Target, a PAAR domain-containing protein or one domain of it: MIHTDEPIMARLGDITDHGGKIVEATPDLTDEGISIALDGHLVACPRCGGKYPIIASGRRRHNGKRIAYIGDITTCGATLVRA

Starting binder, a 126-residue nanobody: QVQLQESGGGLVQAGGSLRLSCAASGSLSDILIMGWYRQAPGKEREFVAGILSSGSAFYADSVKGRFTISRDNAKNTVYLQMNSLKPEDTAVYYCAVIKLRSYYSDSDYLGLDIYWGQGTQVTVSS

This is the structural model for those sequences.
Amino acid sequence: MIHTDEPIMARLGDITDHGGKIVEATPDLTDEGISIALDGHLVACPRCGGKYPIIASGRRRHNGKRIAYIGDITTCGATLVRA
Amino acid sequence: QVQLQESGGGLVQAGGSLRLSCAASGSLSDILIMGWYRQAPGKEREFVAGILSSGSAFYADSVKGRFTISRDNAKNTVYLQMNSLKPEDTAVYYCAVIKLRSYYSDSDYLGLDIYWGQGTQVTVSS
Repeated sequence: MIHTDEPIMARLGDITDHGGKIVEATPDLTDEGISIALDGHLVACPRCGGKYPIIASGRRRHNGKRIAYIGDITTCGATLVRA
Repeated sequence: QVQLQESGGGLVQAGGSLRLSCAASGSLSDILIMGWYRQAPGKEREFVAGILSSGSAFYADSVKGRFTISRDNAKNTVYLQMNSLKPEDTAVYYCAVIKLRSYYSDSDYLGLDIYWGQGTQVTVSS
């Protein structure tokens, strides 16, 4: 896990430490052209089988849902990471 | 800061039922999810069921239709009703609380804290 002073928003296609991948994100909020993931958005997890929602810790909300960041987890216990 | 006390585990015959309880105490503000995970011998800990602070419940596919999670907000207690138990459900069941970490008040990333109970054994005989 790489720690950084600057928070990093999680985006469609970001990975997890379970080998999973974020497969749901909001189309109306992007970071460098890539859709931002929010609380409850799904992550496909090959280790745990199936898709699991993100538990997001972002201060800011978009459409009522907290923005997800690298370091947040899914309900199966996977951590969102940078590749 | 959060203490979790599990109860209700035990030995039961296949087809039987058990009800697990988990009482939370301590610093209970900003809880996002309370839930149950399990770990069978030689396997990794896996998600079983969770309940959001809103009352919405969600389940692993392997237990859907057989297990029901519920919450008593007044007691800060979560329950897992386990019906139609199978030998494959044998595991140590852990209560978990996931709460927002708010000590990074100047950051857009607030963080999460995860608290675990000590576990309660459920054994389902064939």

The site centred on the target loop from I55 to R60, together with nearby P7, Y69, I73 and T75. The nanobody's CDR3 ran along this loop, making backbone hydrogen bonds to target S57 and R59, while CDR1 rested on target I55. The framework reached target T75 and R47. Residues are numbered sequentially along each chain, not by an antibody scheme.

All structures and effects described here were predicted rather than measured, and real binding may differ. Each mutant was compared with its parent, the best design up to that point.

With D106H, the binder was predicted to bind less tightly. Its CDR3 residue D106 had only grazed target R59, and the mutant had no reliable pose. Losing a negative charge near the arginine may have mattered, but so faint a contact explains little.

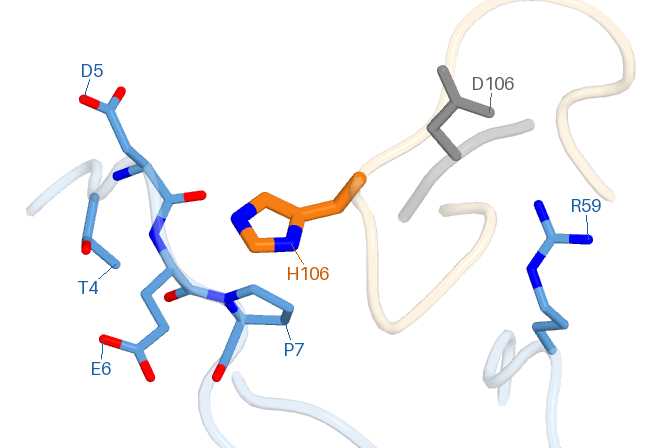
D106H laid onto the parent's pose near target E6, P7 and R59, with the old side chain gray, the new one orange and target residues blue. Only one of the repeated predictions is pictured each time, with dashes for its possible hydrogen bonds; the text counts only contacts that most of the models share.

When S107G/Y109K was modeled, the complex was strongly destabilized. In the parent's CDR3, the S107 backbone had hydrogen-bonded to target R59, and Y109 had lain against target P7, Y69 and G71. The mutant could not be placed with confidence. Glycine may have loosened the loop, and lysine lacks the ring's flat surface, but their effects could not be separated.

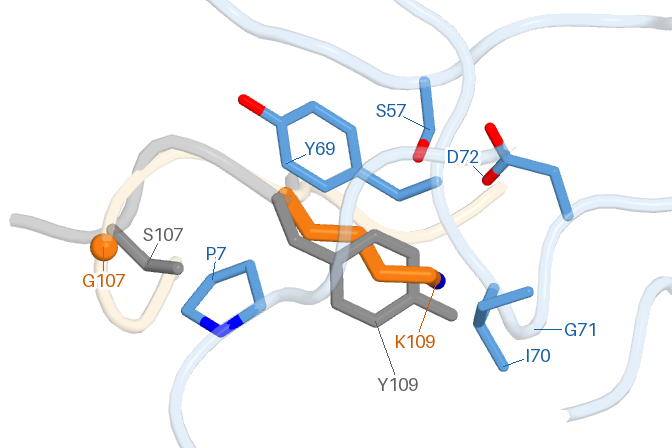
S107G/Y109K, with target P7, S57, Y69 and G71.

For S107L/L112A, the predicted verdict was unfavorable. Binder L107 kept the backbone bond to target R59. At CDR3 position 112, however, leucine had spanned target I55, S57 and I73, whereas alanine reached only I73. Binder L110 and F58 also lost packing, despite new framework contacts. Reduced hydrophobic cover at 112 is a plausible cause, though that edit was not tested alone.

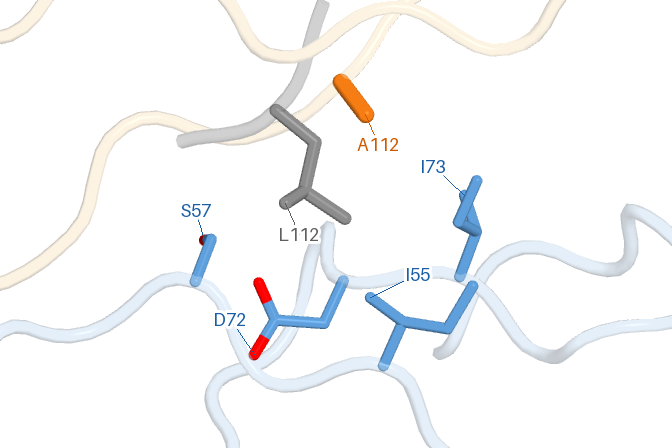
L112A, with target I55, S57, D72 and I73.

G111F sent predicted binding sharply downward. The backbone of this CDR3 glycine had hydrogen-bonded to target S57, and with phenylalanine no dependable pose emerged. Glycine permits close approach and unusual backbone angles, either of which a bulky side chain could have prevented.

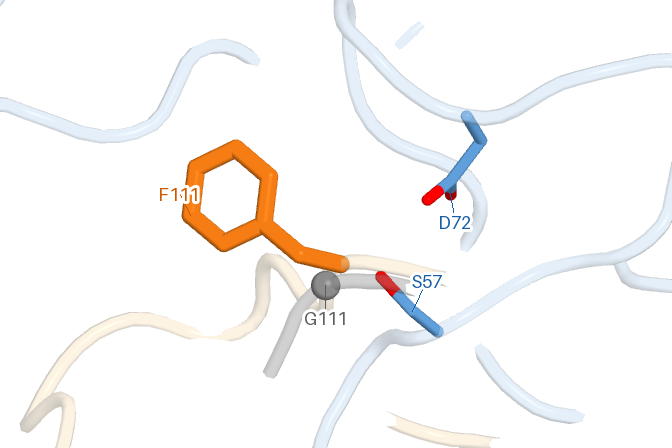
G111F laid onto the parent's pose, with target S57 and D72.

The computed effect of I33Y on binding was favorable. Isoleucine at this CDR1 position had touched only target I55, and tyrosine kept that contact while extending to target T75. Binder F58 also gained packing against target P53. The longer, flat side chain probably covered more of the surface beside the central loop. This mutant became the parent.

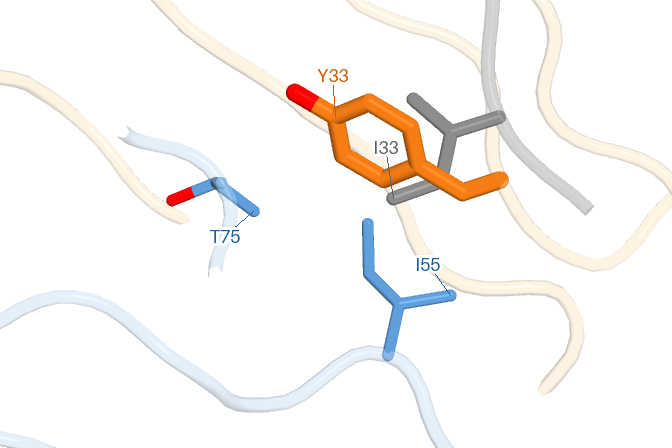
I33Y, with target I55 and T75.

The binding outlook for L100I/Y103F was likely neutral, and neither CDR3 edit was kept. Binder I100 sat against target S57 as leucine had. Y103 had both packed against and hydrogen-bonded to target R59, whereas F103 merely brushed R59 and R66. That hydrogen bond seemed dispensable, unless the other edit offset its loss.

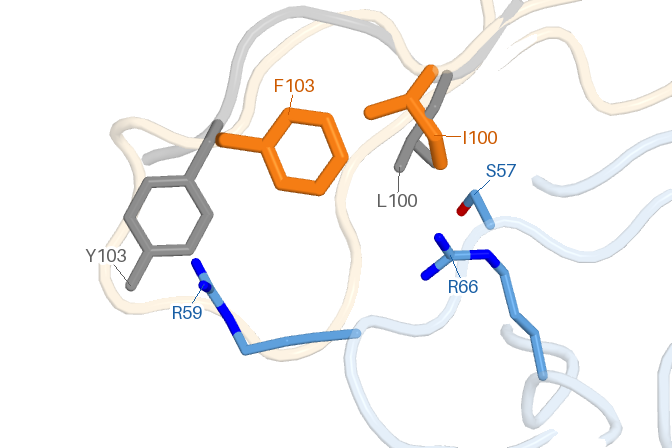
L100I/Y103F, with target S57, R59 and R66.

With F58W/D106M, the binder was predicted to bind more tightly. In CDR2, the larger ring of W58 retained phenylalanine's contact with target P53 and added one with target L42. Binder M106, like the aspartate before it, scarcely met target R59, so an acid was evidently not required there. The added nonpolar packing may explain the gain, but neither edit was isolated. Both were carried forward.

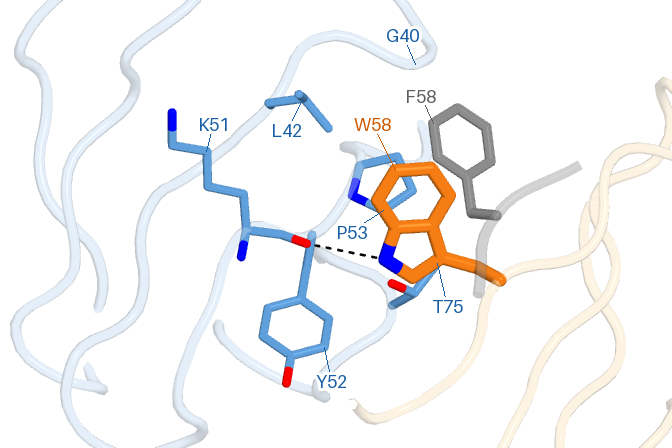
F58W, with target L42, Y52 and P53.

Modeling Y109T gave a less stable complex. Threonine kept tyrosine's contact with target Y69, touched target P7 and hydrogen-bonded to target S57. Elsewhere, though, binder D108 lost its salt bridge to target R60, G111 its backbone bond to target S57, and L110 its packing on target G58. The ring may therefore have helped to position the neighbouring stretch of CDR3.

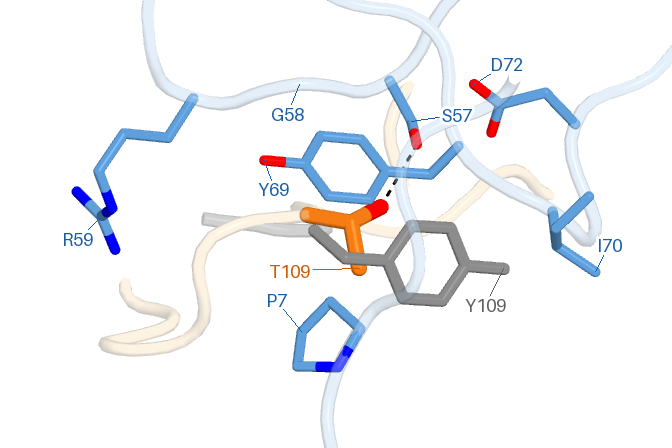
Y109T, with target P7, S57 and Y69.

The predicted verdict on G111T was strongly unfavorable. Glycine's backbone bond to target S57 disappeared, and threonine made no lasting contact. Binder S105 and S107 also lost their backbone bonds to target R59, and new packing by binder L32 and I98 did not compensate. Even a modest side chain here appeared to disturb the loop several residues away.

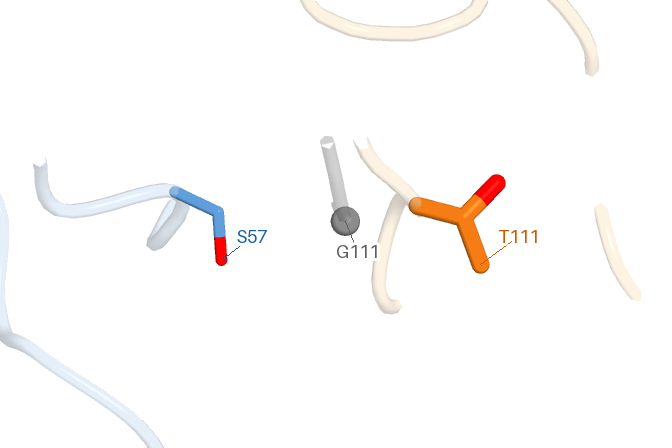
G111T, with target S57.

Under Y33W/G111S, predicted binding fell steeply. Binder Y33 had covered target I55 and T75, and G111 had bonded to target S57, but the mutant's pose was too uncertain to assign contacts. The earlier replacements of G111 make serine the likelier cause, leaving the effect of tryptophan at 33 unknown.

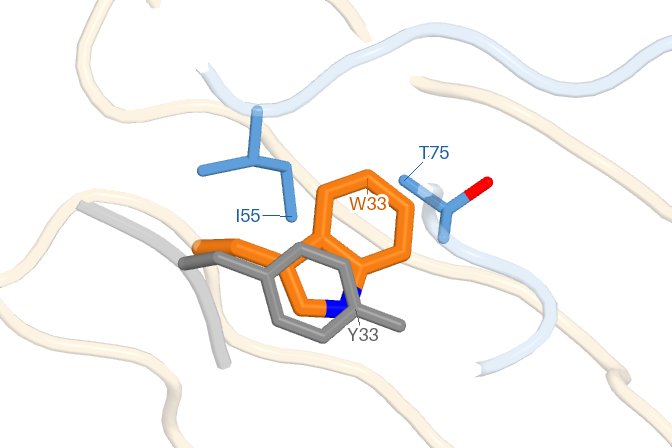
Y33W, with target I55 and T75.

W58Y had a favorable computed effect and was carried forward. Tyrosine stayed against target P53 but gave up tryptophan's contact with target L42. Binder I98 gained packing on target I73, while framework F47 lost its contact with target C76. These shifts do not clearly explain the improvement. They suggest that reaching L42 was unnecessary, whereas a ring against proline, a common favorable pairing, was shared by every residue tried at 58.

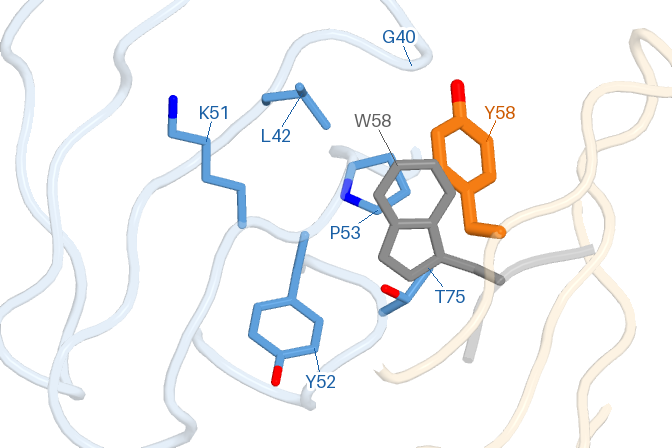
W58Y, with target L42, Y52 and P53.

For S105W, the outlook for binding was likely to be strongly negative. Tryptophan preserved the backbone hydrogen bond that this CDR3 serine had made to target R59, and no other contact changed. The contacts therefore do not account for the result, although the loop may have accommodated so large a side chain poorly.

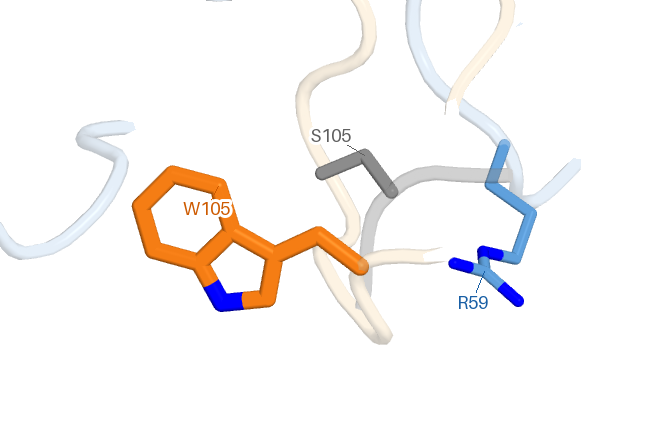
S105W, with target R59.

With D108Y, the binder was expected to bind less tightly. In CDR3, D108 had paired its backbone with target R59, formed a salt bridge with target R60 and leaned on target Y69. Tyrosine held none of these steadily. Binder S105 and S107 lost their bonds to target R59, and framework E44 lost its salt bridge to target R47. Despite small gains elsewhere, removing the aspartate seemed to unseat much of the interface.

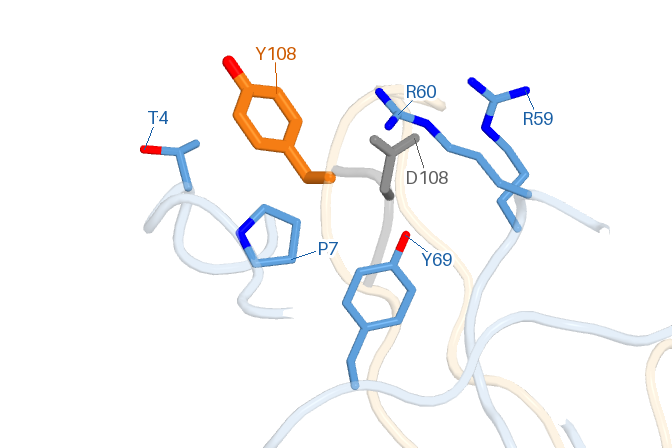
D108Y, with target R59, R60 and Y69.

When L32G/D108E was modeled, the complex was greatly destabilized. Glycine at CDR1 position 32 gave up leucine's packing on target I55. Binder E108 kept the backbone pairing with target R59 and hydrogen-bonded to target Y69, but lost the salt bridge to target R60 despite its unchanged charge. The bond from binder G111 to target S57 also went. Glutamate may have been too long, although the lost leucine could equally have been responsible.

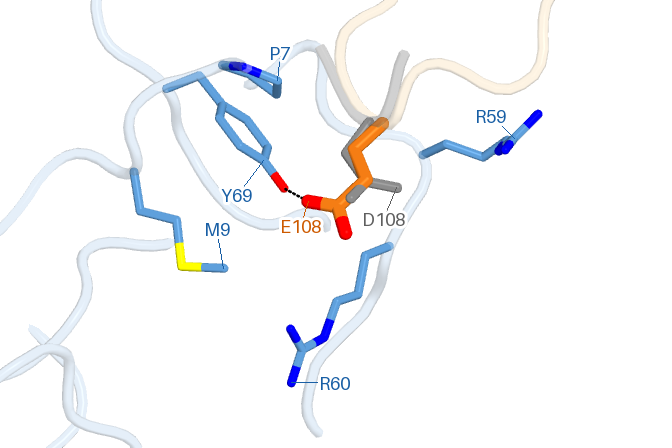
D108E, with target R59, R60 and Y69.

The predicted verdict on Y109W was neutral, and the parent was retained. Tryptophan matched tyrosine's packing against target P7, Y69 and G71 and added hydrogen bonds to target S57 and D72. A second aromatic residue thus seemed to fit. Its new bonds brought no clear benefit, perhaps because they only replaced bonds to water.

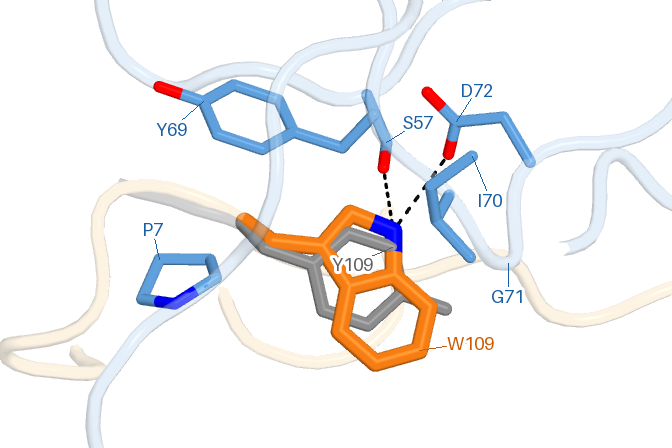
Y109W, with target P7, S57, Y69, G71 and D72.

Y109R moved predicted binding downward. Arginine kept tyrosine's packing partners, hydrogen-bonded to target S57 and the G71 backbone, and formed a salt bridge with target D72. However, binder G111 lost its bond to target S57, as it had with Y109T, and binder L112 lost contact with target D72. The new polar interactions apparently came at the expense of the loop's existing fit.

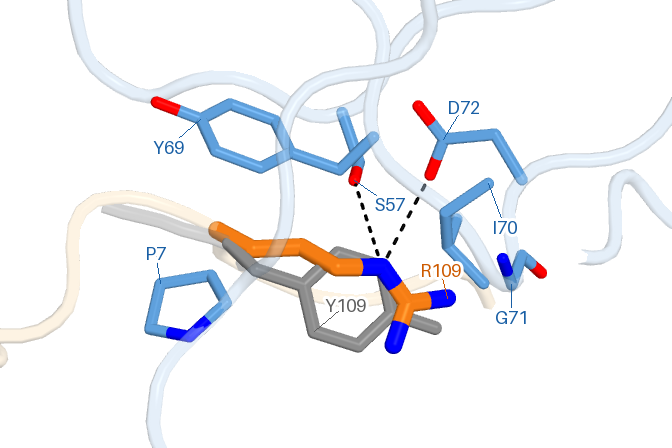
Y109R, with target P7, S57, Y69, G71 and D72.

The best design overall was the W58Y mutant, which differed from the start by I33Y/F58Y/D106M. It had a confidently modeled interface and was predicted to bind far better than the starting nanobody.

Its sequence: QVQLQESGGGLVQAGGSLRLSCAASGSLSDILYMGWYRQAPGKEREFVAGILSSGSAYYADSVKGRFTISRDNAKNTVYLQMNSLKPEDTAVYYCAVIKLRSYYSMSDYLGLDIYWGQGTQVTVSS

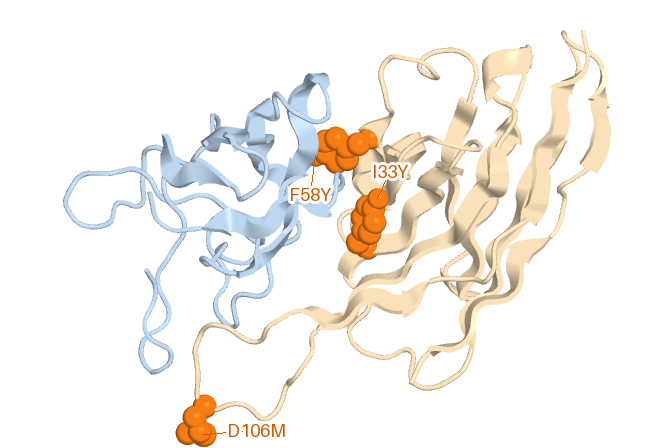
The final complex, with the target pale blue, the binder pale orange and the side chains at I33Y/F58Y/D106M as orange spheres.

For this target, the predictions favor a CDR3 whose backbone lies closely along target S57 to R59, with binder positions 105 and 107 to 112 carrying the interface. They favor glycine at 111, aspartate at 108 facing target R60, serine over tryptophan at 105, and an aromatic ring at 109 against target P7, Y69 and G71. Leucines at binder positions 32 and 112 covered target I55 and seem worth keeping, although each was changed only alongside another edit.

The predicted gains came from the flanks, with tyrosine at binder position 33 spanning target I55 and T75, and tyrosine at 58 against target P53. Methionine at 106 was compatible with these gains, but its own contribution is unknown. The changes to avoid are any side chain at 111, great bulk at 105, loss of the aspartate at 108, and small or positively charged residues at 109. Extra hydrogen bonds or salt bridges were not favored when they displaced the backbone bonds that held CDR3 to the target.